# Mutating an antibody Fv against a RovC-like DNA binding domain

The target is the T6SS transcription factor RovC-like DNA binding domain-containing protein from Alphaproteobacteria.

Target sequence: MKVTKDDFLDQPPGGASLTAYDEAHAKLYLRLLDAEAKGAAWQDVAEVLFGLNAKDEPERASRVYAAHLARARWMTEHGFGQLLGSRLH

Starting Fv, with heavy (HC) and light (LC) chains each numbered sequentially: VH: QVQLQQSGPELVKPGASVKISCKASGYTFTKHNMNWVKQRPGQGLEWIGRINPSNGNTNYSEKFKGKATLTADKSSSTAYMHLSSLTSVDSAVYFCARAPWLNFPSGTLDYWGQGTSVTVSS VL: DILLTQSPAILSVSPGERVSLSCRASQSVSFFLHWYQQRTNGSPRPLIKYVDDSLSGIPSRFSGSGSGTDFTLNINSVESEDIADYFCQQTLLGPATFGAGTKLELK

Folding the sequences together gives this model.
Amino acid sequence: MKVTKDDFLDQPPGGASLTAYDEAHAKLYLRLLDAEAKGAAWQDVAEVLFGLNAKDEPERASRVYAAHLARARWMTEHGFGQLLGSRLH
Amino acid sequence: QVQLQQSGPELVKPGASVKISCKASGYTFTKHNMNWVKQRPGQGLEWIGRINPSNGNTNYSEKFKGKATLTADKSSSTAYMHLSSLTSVDSAVYFCARAPWLNFPSGTLDYWGQGTSVTVSS
Amino acid sequence: DILLTQSPAILSVSPGERVSLSCRASQSVSFFLHWYQQRTNGSPRPLIKYVDDSLSGIPSRFSGSGSGTDFTLNINSVESEDIADYFCQQTLLGPATFGAGTKLELK
């Protein structure tokens, strides 16, 4: 099932544990990390991944992008391990 | 820009050992795990193991424990695979291949070396 | 270990045909399924990651679909340069495993 651009919260639920939101958006997090690694402009990423126009809603687009990127980084340090279990080591 | 340049073909006798090199350029060597993959004709691809070049930590497929030893030299941006006690089943092309990040093994192998042919003949 | 079964083993096509290559996993790999192309005497290169994510420099005629255990690589109009071996790979469960491949050849 493909996650639509309208199926996101402005702020991912946080915390030390993997959430249902994280599981549903794991592919989104991977796409964010890939885009960052390639140096893509956040405005382009916000439009492509969230459907947010940075000219129309610059503050919201910036906040949504930053919040999800921060959670995506947490996923690389902790969350993907919880999602995939001990099978990756 | 990313390149993985492997050492040349090896022709060896049964029982010998070989050490294959994989020199990385065009990226920060210590920010990506290096993987090794075996390909025999008609056998497809087999994952051998990976090494984290920043700390030397390794993870091996059970099939290749005792056969392959992975090392990395940060100063030369070169990964190595040592294959010991070679027999005819070890004749194959061996690839190094880069992972997209350290600590995230669930990604693709995004850049591959050209392959190193190892032929074990009596 | 996860077994990936690719079918058919060999697929003969004419240029311009639409083709579909199958990859089935012995248990769910979620969306951690990737596709590689390997031309004769070449190294594998990634085509599609995470089931359907396109990669820079890969022609748009390549697309992927599926989830869980059933995955498909589509080529909507085969060109002569697409003659190659195609492998799927799962990266959810260790050790990462590859399918045996599908050889795409010209009629």

All structures and binding effects here are computed predictions, not measurements.

## 1. HC S106R and LC D52Y

HC S106R/LC D52Y seems to diminish predicted affinity relative to the starting design, our first reference. LC D52 in CDR-L2 forms salt bridges with target K27 and R31, while HC S106 in CDR-H3 only grazes target L84. The mutant has no reliable pose. Losing an acid beside two basic residues is a plausible cause, but the arginine could also contribute.

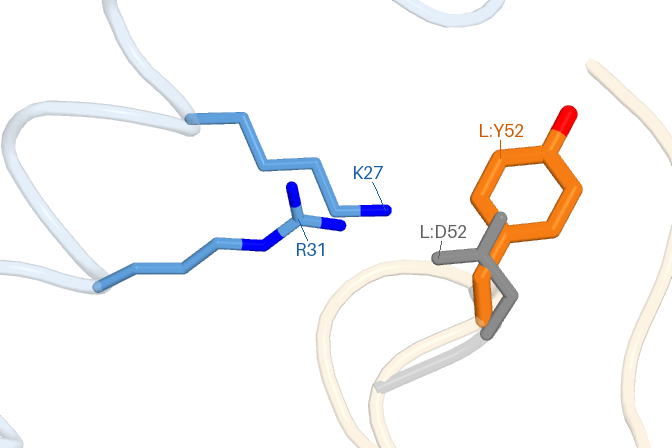
LC D52Y near target K27 and R31, with the mutant laid onto the earlier pose (old side chain gray, new orange, target blue). Throughout, dashed lines are the polar contacts of just the one model drawn; some don't hold up in repeat predictions, and the text doesn't count them.

## 2. LC D53R

Modelling places LC D53R below the reference. D53, also in CDR-L2, pairs with target K27 and R31 and lies against the R31 side chain. With arginine, the complex cannot be placed with confidence. The likely problem is charge reversal, which swaps attraction for repulsion.

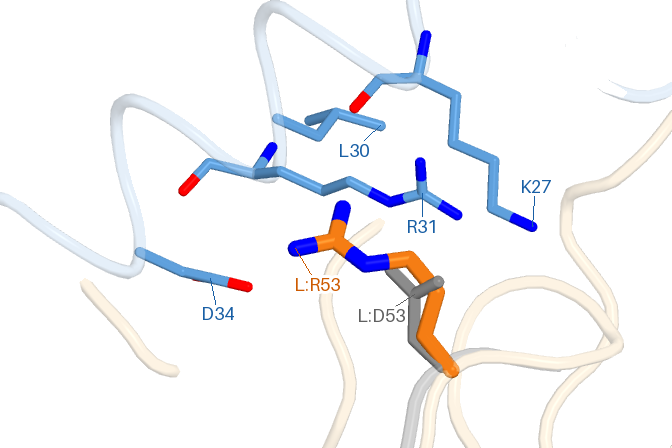
LC D53R laid onto the earlier pose, with target K27, L30, R31 and D34.

## 3. HC R50M

The predicted binding verdict for HC R50M is steady. R50 in CDR-H2 has no lasting target contact, so there is little to lose, although the mutant's pose is too uncertain to interpret. The reference keeps its arginine.

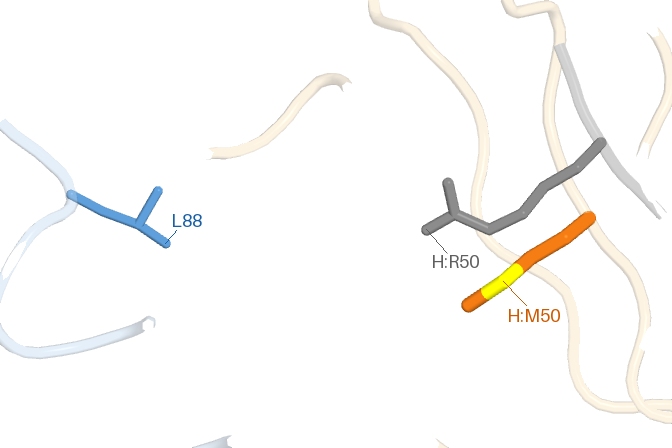
HC R50M with target L88.

## 4. LC L92G

LC L92G seems to enhance predicted affinity greatly, and becomes the reference. The CDR-L3 leucine packs against target L84, whereas glycine hardly reaches it. Elsewhere, LC F32 gains packing on target F80 and HC W101 hydrogen-bonds to the target L33 backbone, while LC D53 loses its packing on target R31. Removing the side chain may let neighbouring loops settle better against the target.

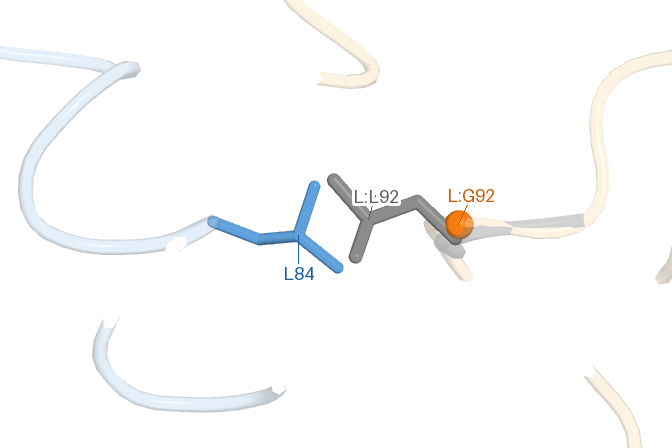
LC L92G and target L84, with the old binder laid onto the new pose.

## 5. LC Y50V/D53Y

The calculation puts LC Y50V/D53Y far below the reference. In CDR-L2, Y50 covers target L30 and makes a backbone hydrogen bond to target K27, while D53 bridges to target K27 and R31. No dependable pose emerges for the mutant. Valine has less reach and tyrosine lacks the charge, so either mutation could be costly.

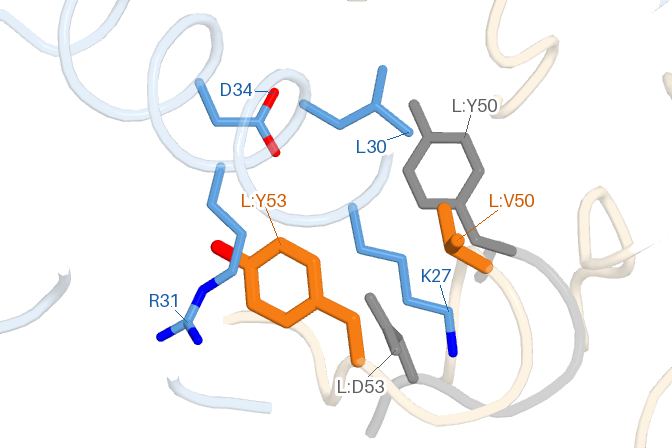
LC Y50V/D53Y with target K27, L30, R31 and D34.

## 6. HC W101R and LC Q27W/L93I

For HC W101R/LC Q27W/L93I, the predicted verdict is no real change, and the reference stays. At CDR-H3 position 101, arginine gives up the hydrogen bond to the target L33 backbone, still packs on L33 and D34, reaches A37 and forms a salt bridge with D34. LC I93 sits more firmly on target L84 than leucine does, and neither residue at LC 27 engages the target. HC F104 loses target L30 and T76, which HC P105 and N103 pick up, so gains and losses may cancel.

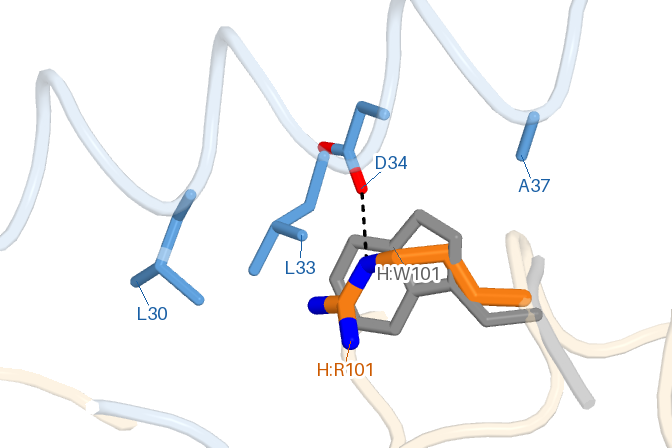
HC W101R with target L30, L33, D34 and A37.

## 7. HC F104N and LC F31W/Y50N

HC F104N/LC F31W/Y50N appears to lower predicted affinity and is dropped. In CDR-H3, F104 covers target L30, T76 and F80, whereas asparagine hydrogen-bonds to target D34 instead. LC N50 keeps the backbone bond to target K27 but loses L30. LC W31 in CDR-L1 retains target A26, K27 and L30 but loses L83.

The pose also shifts. Polar side chains are probably poor replacements for rings on this hydrophobic surface, though no single mutation can be blamed.

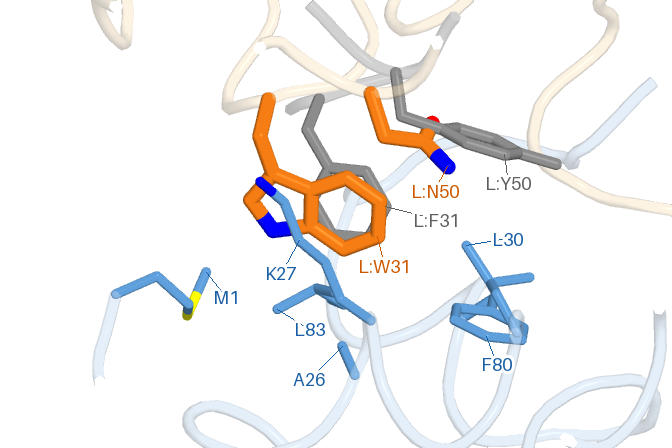
LC F31W/Y50N with target M1, A26, K27, L30, F80 and L83.

## 8. HC W101Y/D110E and LC S30N

HC W101Y/D110E/LC S30N models level with the reference and is not kept. HC Y101 packs along target L33, D34 and A37, trading the hydrogen bond to the L33 backbone for bonds to D34 and its backbone. LC N30 rests on target L83, which serine only brushes, and HC 110 stays out of contact. Extra polar contacts need not pay, since they must displace water.

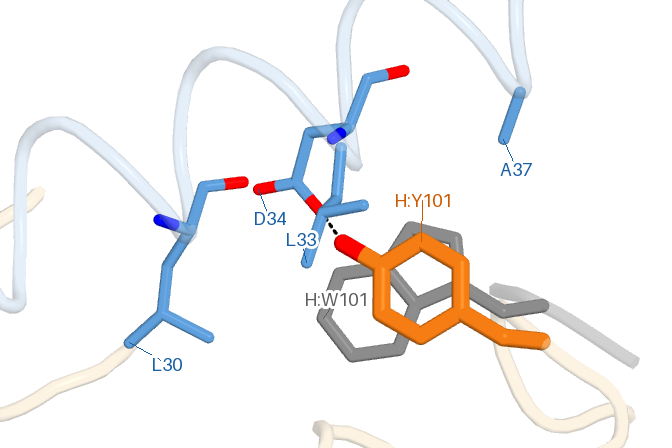
HC W101Y with target L30, L33, D34 and A37.

## 9. LC L93F/G94S

The predicted verdict on LC L93F/G94S is improved binding, making this the reference. In CDR-L3, F93 packs on target L84 where leucine scarcely touches it, and position 94 makes no stable contact either way.

The heavy chain adjusts too. HC R98 bonds to the target A37 backbone, HC W101 reaches target T76 and HC P105 meets target F80, although W101 loses its backbone bond and D34 packing and HC F104 leaves target L30. Better coverage of L84 is a reasonable explanation, but serine could help by shaping the loop.

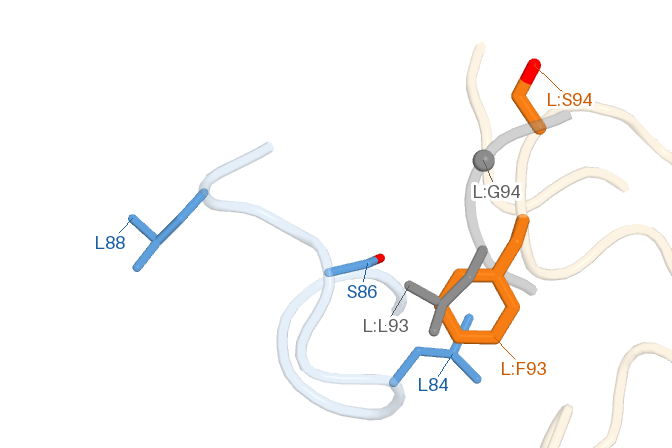
LC L93F/G94S with target L84, S86 and L88.

## 10. HC W101H

HC W101H seems to weaken predicted binding and is set aside. Tryptophan now spans target L30, L33 and T76. Histidine keeps L33, turns to D34 and A37, and hydrogen-bonds to D34. The pose shifts, adding contacts with target H89 but losing the HC R98 bond to target A37 and the HC P105 packing on target F80. In this background, the new contacts apparently do not repay those lost.

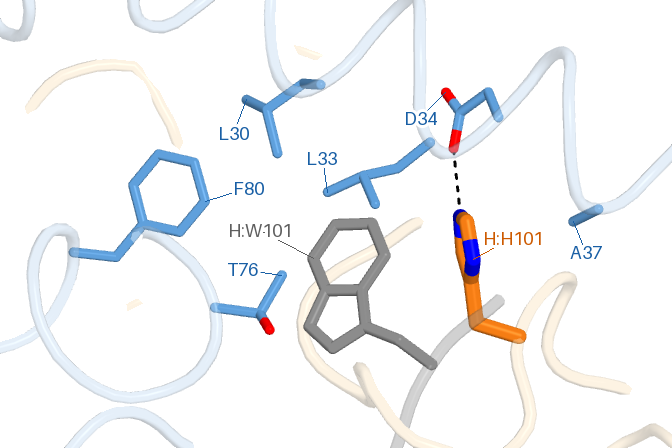
HC W101H with target L30, L33, D34, A37, T76 and F80.

## 11. LC G92N

Modelling ranks LC G92N below the reference, so glycine stays. Asparagine packs on target L84, which glycine just skims, but LC F93 loses its own packing there, as does LC K49 on target D34. Leucine and asparagine both touch L84 more than glycine and both fare worse, suggesting that this position needs space or backbone flexibility.

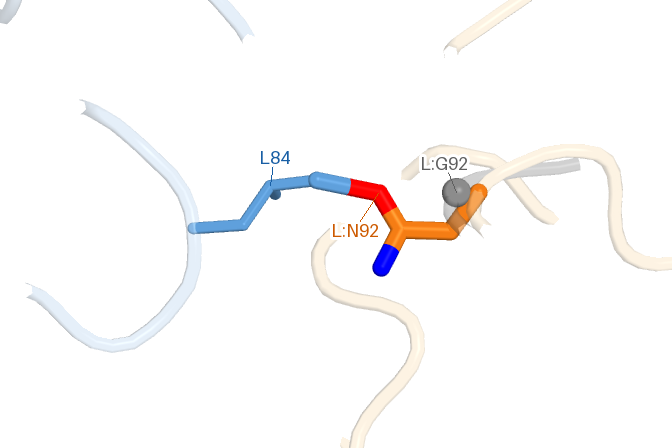
LC G92N with target L84.

## 12. LC F31L

For LC F31L, the predicted verdict is better binding, and it takes over as the reference. Here the CDR-L1 phenylalanine contacts target A26 and K27. Leucine keeps both and adds L30, while LC D53 gains packing on target K27. A smaller, branched side chain may fit this stretch of helix more snugly than a flat ring.

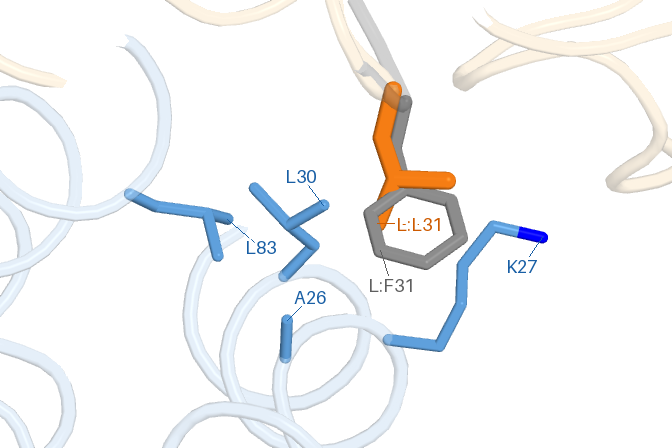
LC F31L with target A26, K27, L30 and L83.

## 13. HC P105M/Y111Q and LC K49H

HC P105M/Y111Q/LC K49H seems to cut predicted affinity sharply and is discarded. In CDR-H3, P105 sits against target F80, G81 and L84, and Y111 grazes target K38; neither replacement holds a contact. Framework residue LC K49 has a salt bridge with target D34, which histidine only brushes. Losing the proline's packing and rigidity, the charge pair, or both could explain the drop.

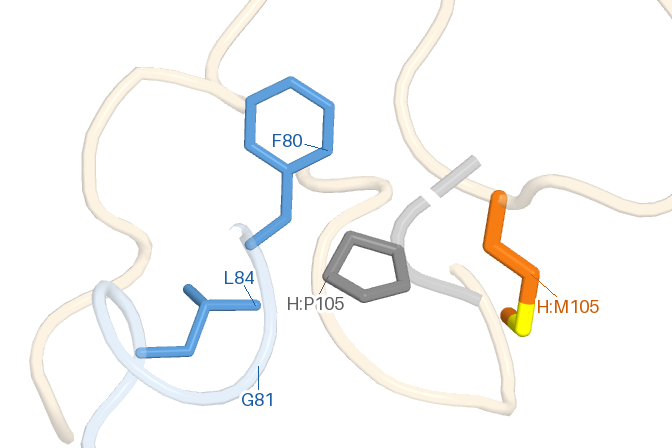
HC P105M with target F80, G81 and L84.

## 14. HC P100L/W101H and LC A96L

The calculation places HC P100L/W101H/LC A96L above the reference, which it replaces. In CDR-H3, L100 packs along target D34, A37 and K38, where proline makes only glancing contact. HC H101 keeps target L33 and hydrogen-bonds to D34. It gives up target L30 and T76, but HC F104 gains those along with L33. LC 96 has no steady target contact before or after.

W101H alone is unfavorable in mutant 10, so its effect may depend on its partners. L100 is the more obvious helper, but an indirect role for LC L96 remains possible.

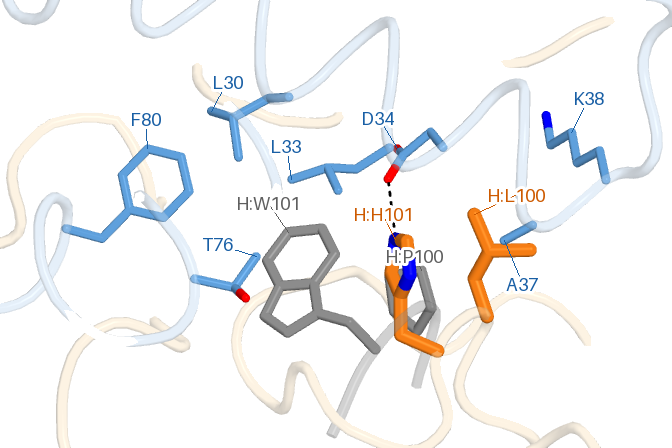
HC P100L/W101H with target L30, L33, D34, A37, K38, T76 and F80.

## 15. HC L100Y and LC S28Y/Y50F

The predicted verdict for HC L100Y/LC S28Y/Y50F is much worse binding. HC Y100 packs on target D34 and bonds to its backbone, but loses A37 and K38. In CDR-L1, Y28 packs on target L84 and R87 without serine's hydrogen bond to R87. LC F50 keeps target L30 and the backbone bond to K27 but, lacking the hydroxyl, loses the bond to target D34, along with packing on K27 and D34. Any of these losses could contribute.

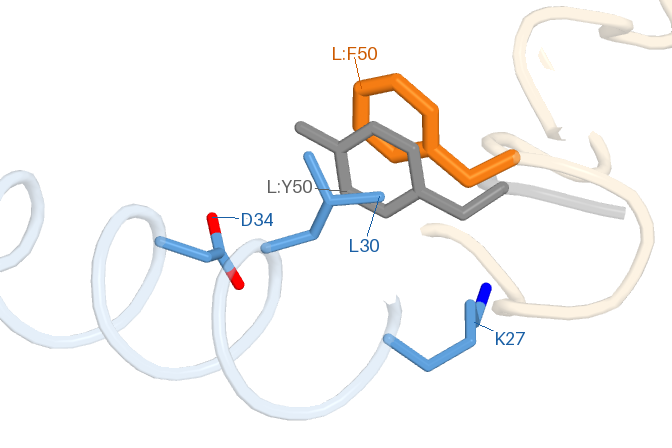
LC Y50F with target K27, L30 and D34.

## The resulting design and what the predictions favor

Mutant 14 is the best overall, with a confidently modelled interface and far better predicted binding than the start. It carries HC P100L/W101H and LC F31L/L92G/L93F/G94S/A96L.

Final sequence: VH: QVQLQQSGPELVKPGASVKISCKASGYTFTKHNMNWVKQRPGQGLEWIGRINPSNGNTNYSEKFKGKATLTADKSSSTAYMHLSSLTSVDSAVYFCARALHLNFPSGTLDYWGQGTSVTVSS VL: DILLTQSPAILSVSPGERVSLSCRASQSVSLFLHWYQQRTNGSPRPLIKYVDDSLSGIPSRFSGSGSGTDFTLNINSVESEDIADYFCQQTGFSPLTFGAGTKLELK

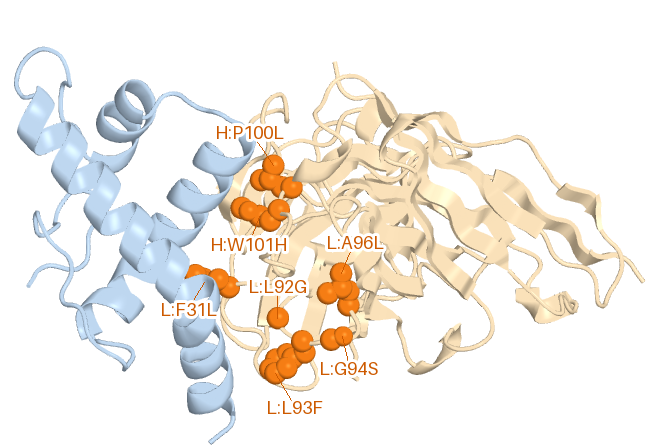
The final complex, with the target pale blue, the binder pale orange and side chains that differ from the start as orange spheres.

The predictions favor hydrophobic coverage of the target's helical surface at L30, L33, F80 and L84, supplied by HC F104 and LC L31, F32 and F93. They favor leucine over phenylalanine at LC 31 and glycine at LC 92. HC L100 and H101 suit the stretch from target L33 to K38, with support only as a set that includes LC L96.

Around that core, they favor acids at LC 52 and 53 facing target K27 and R31, and LC K49 and Y50 as partners for target D34. LC S28 supplies a hydrogen bond to target R87, and HC P105 looks worth retaining. Apart from LC D53, these preferences rest on combined mutations.

They argue against a positive charge at LC 53, bulk at LC 92, HC W101H on its own and, more tentatively, small polar replacements for HC F104 and LC Y50.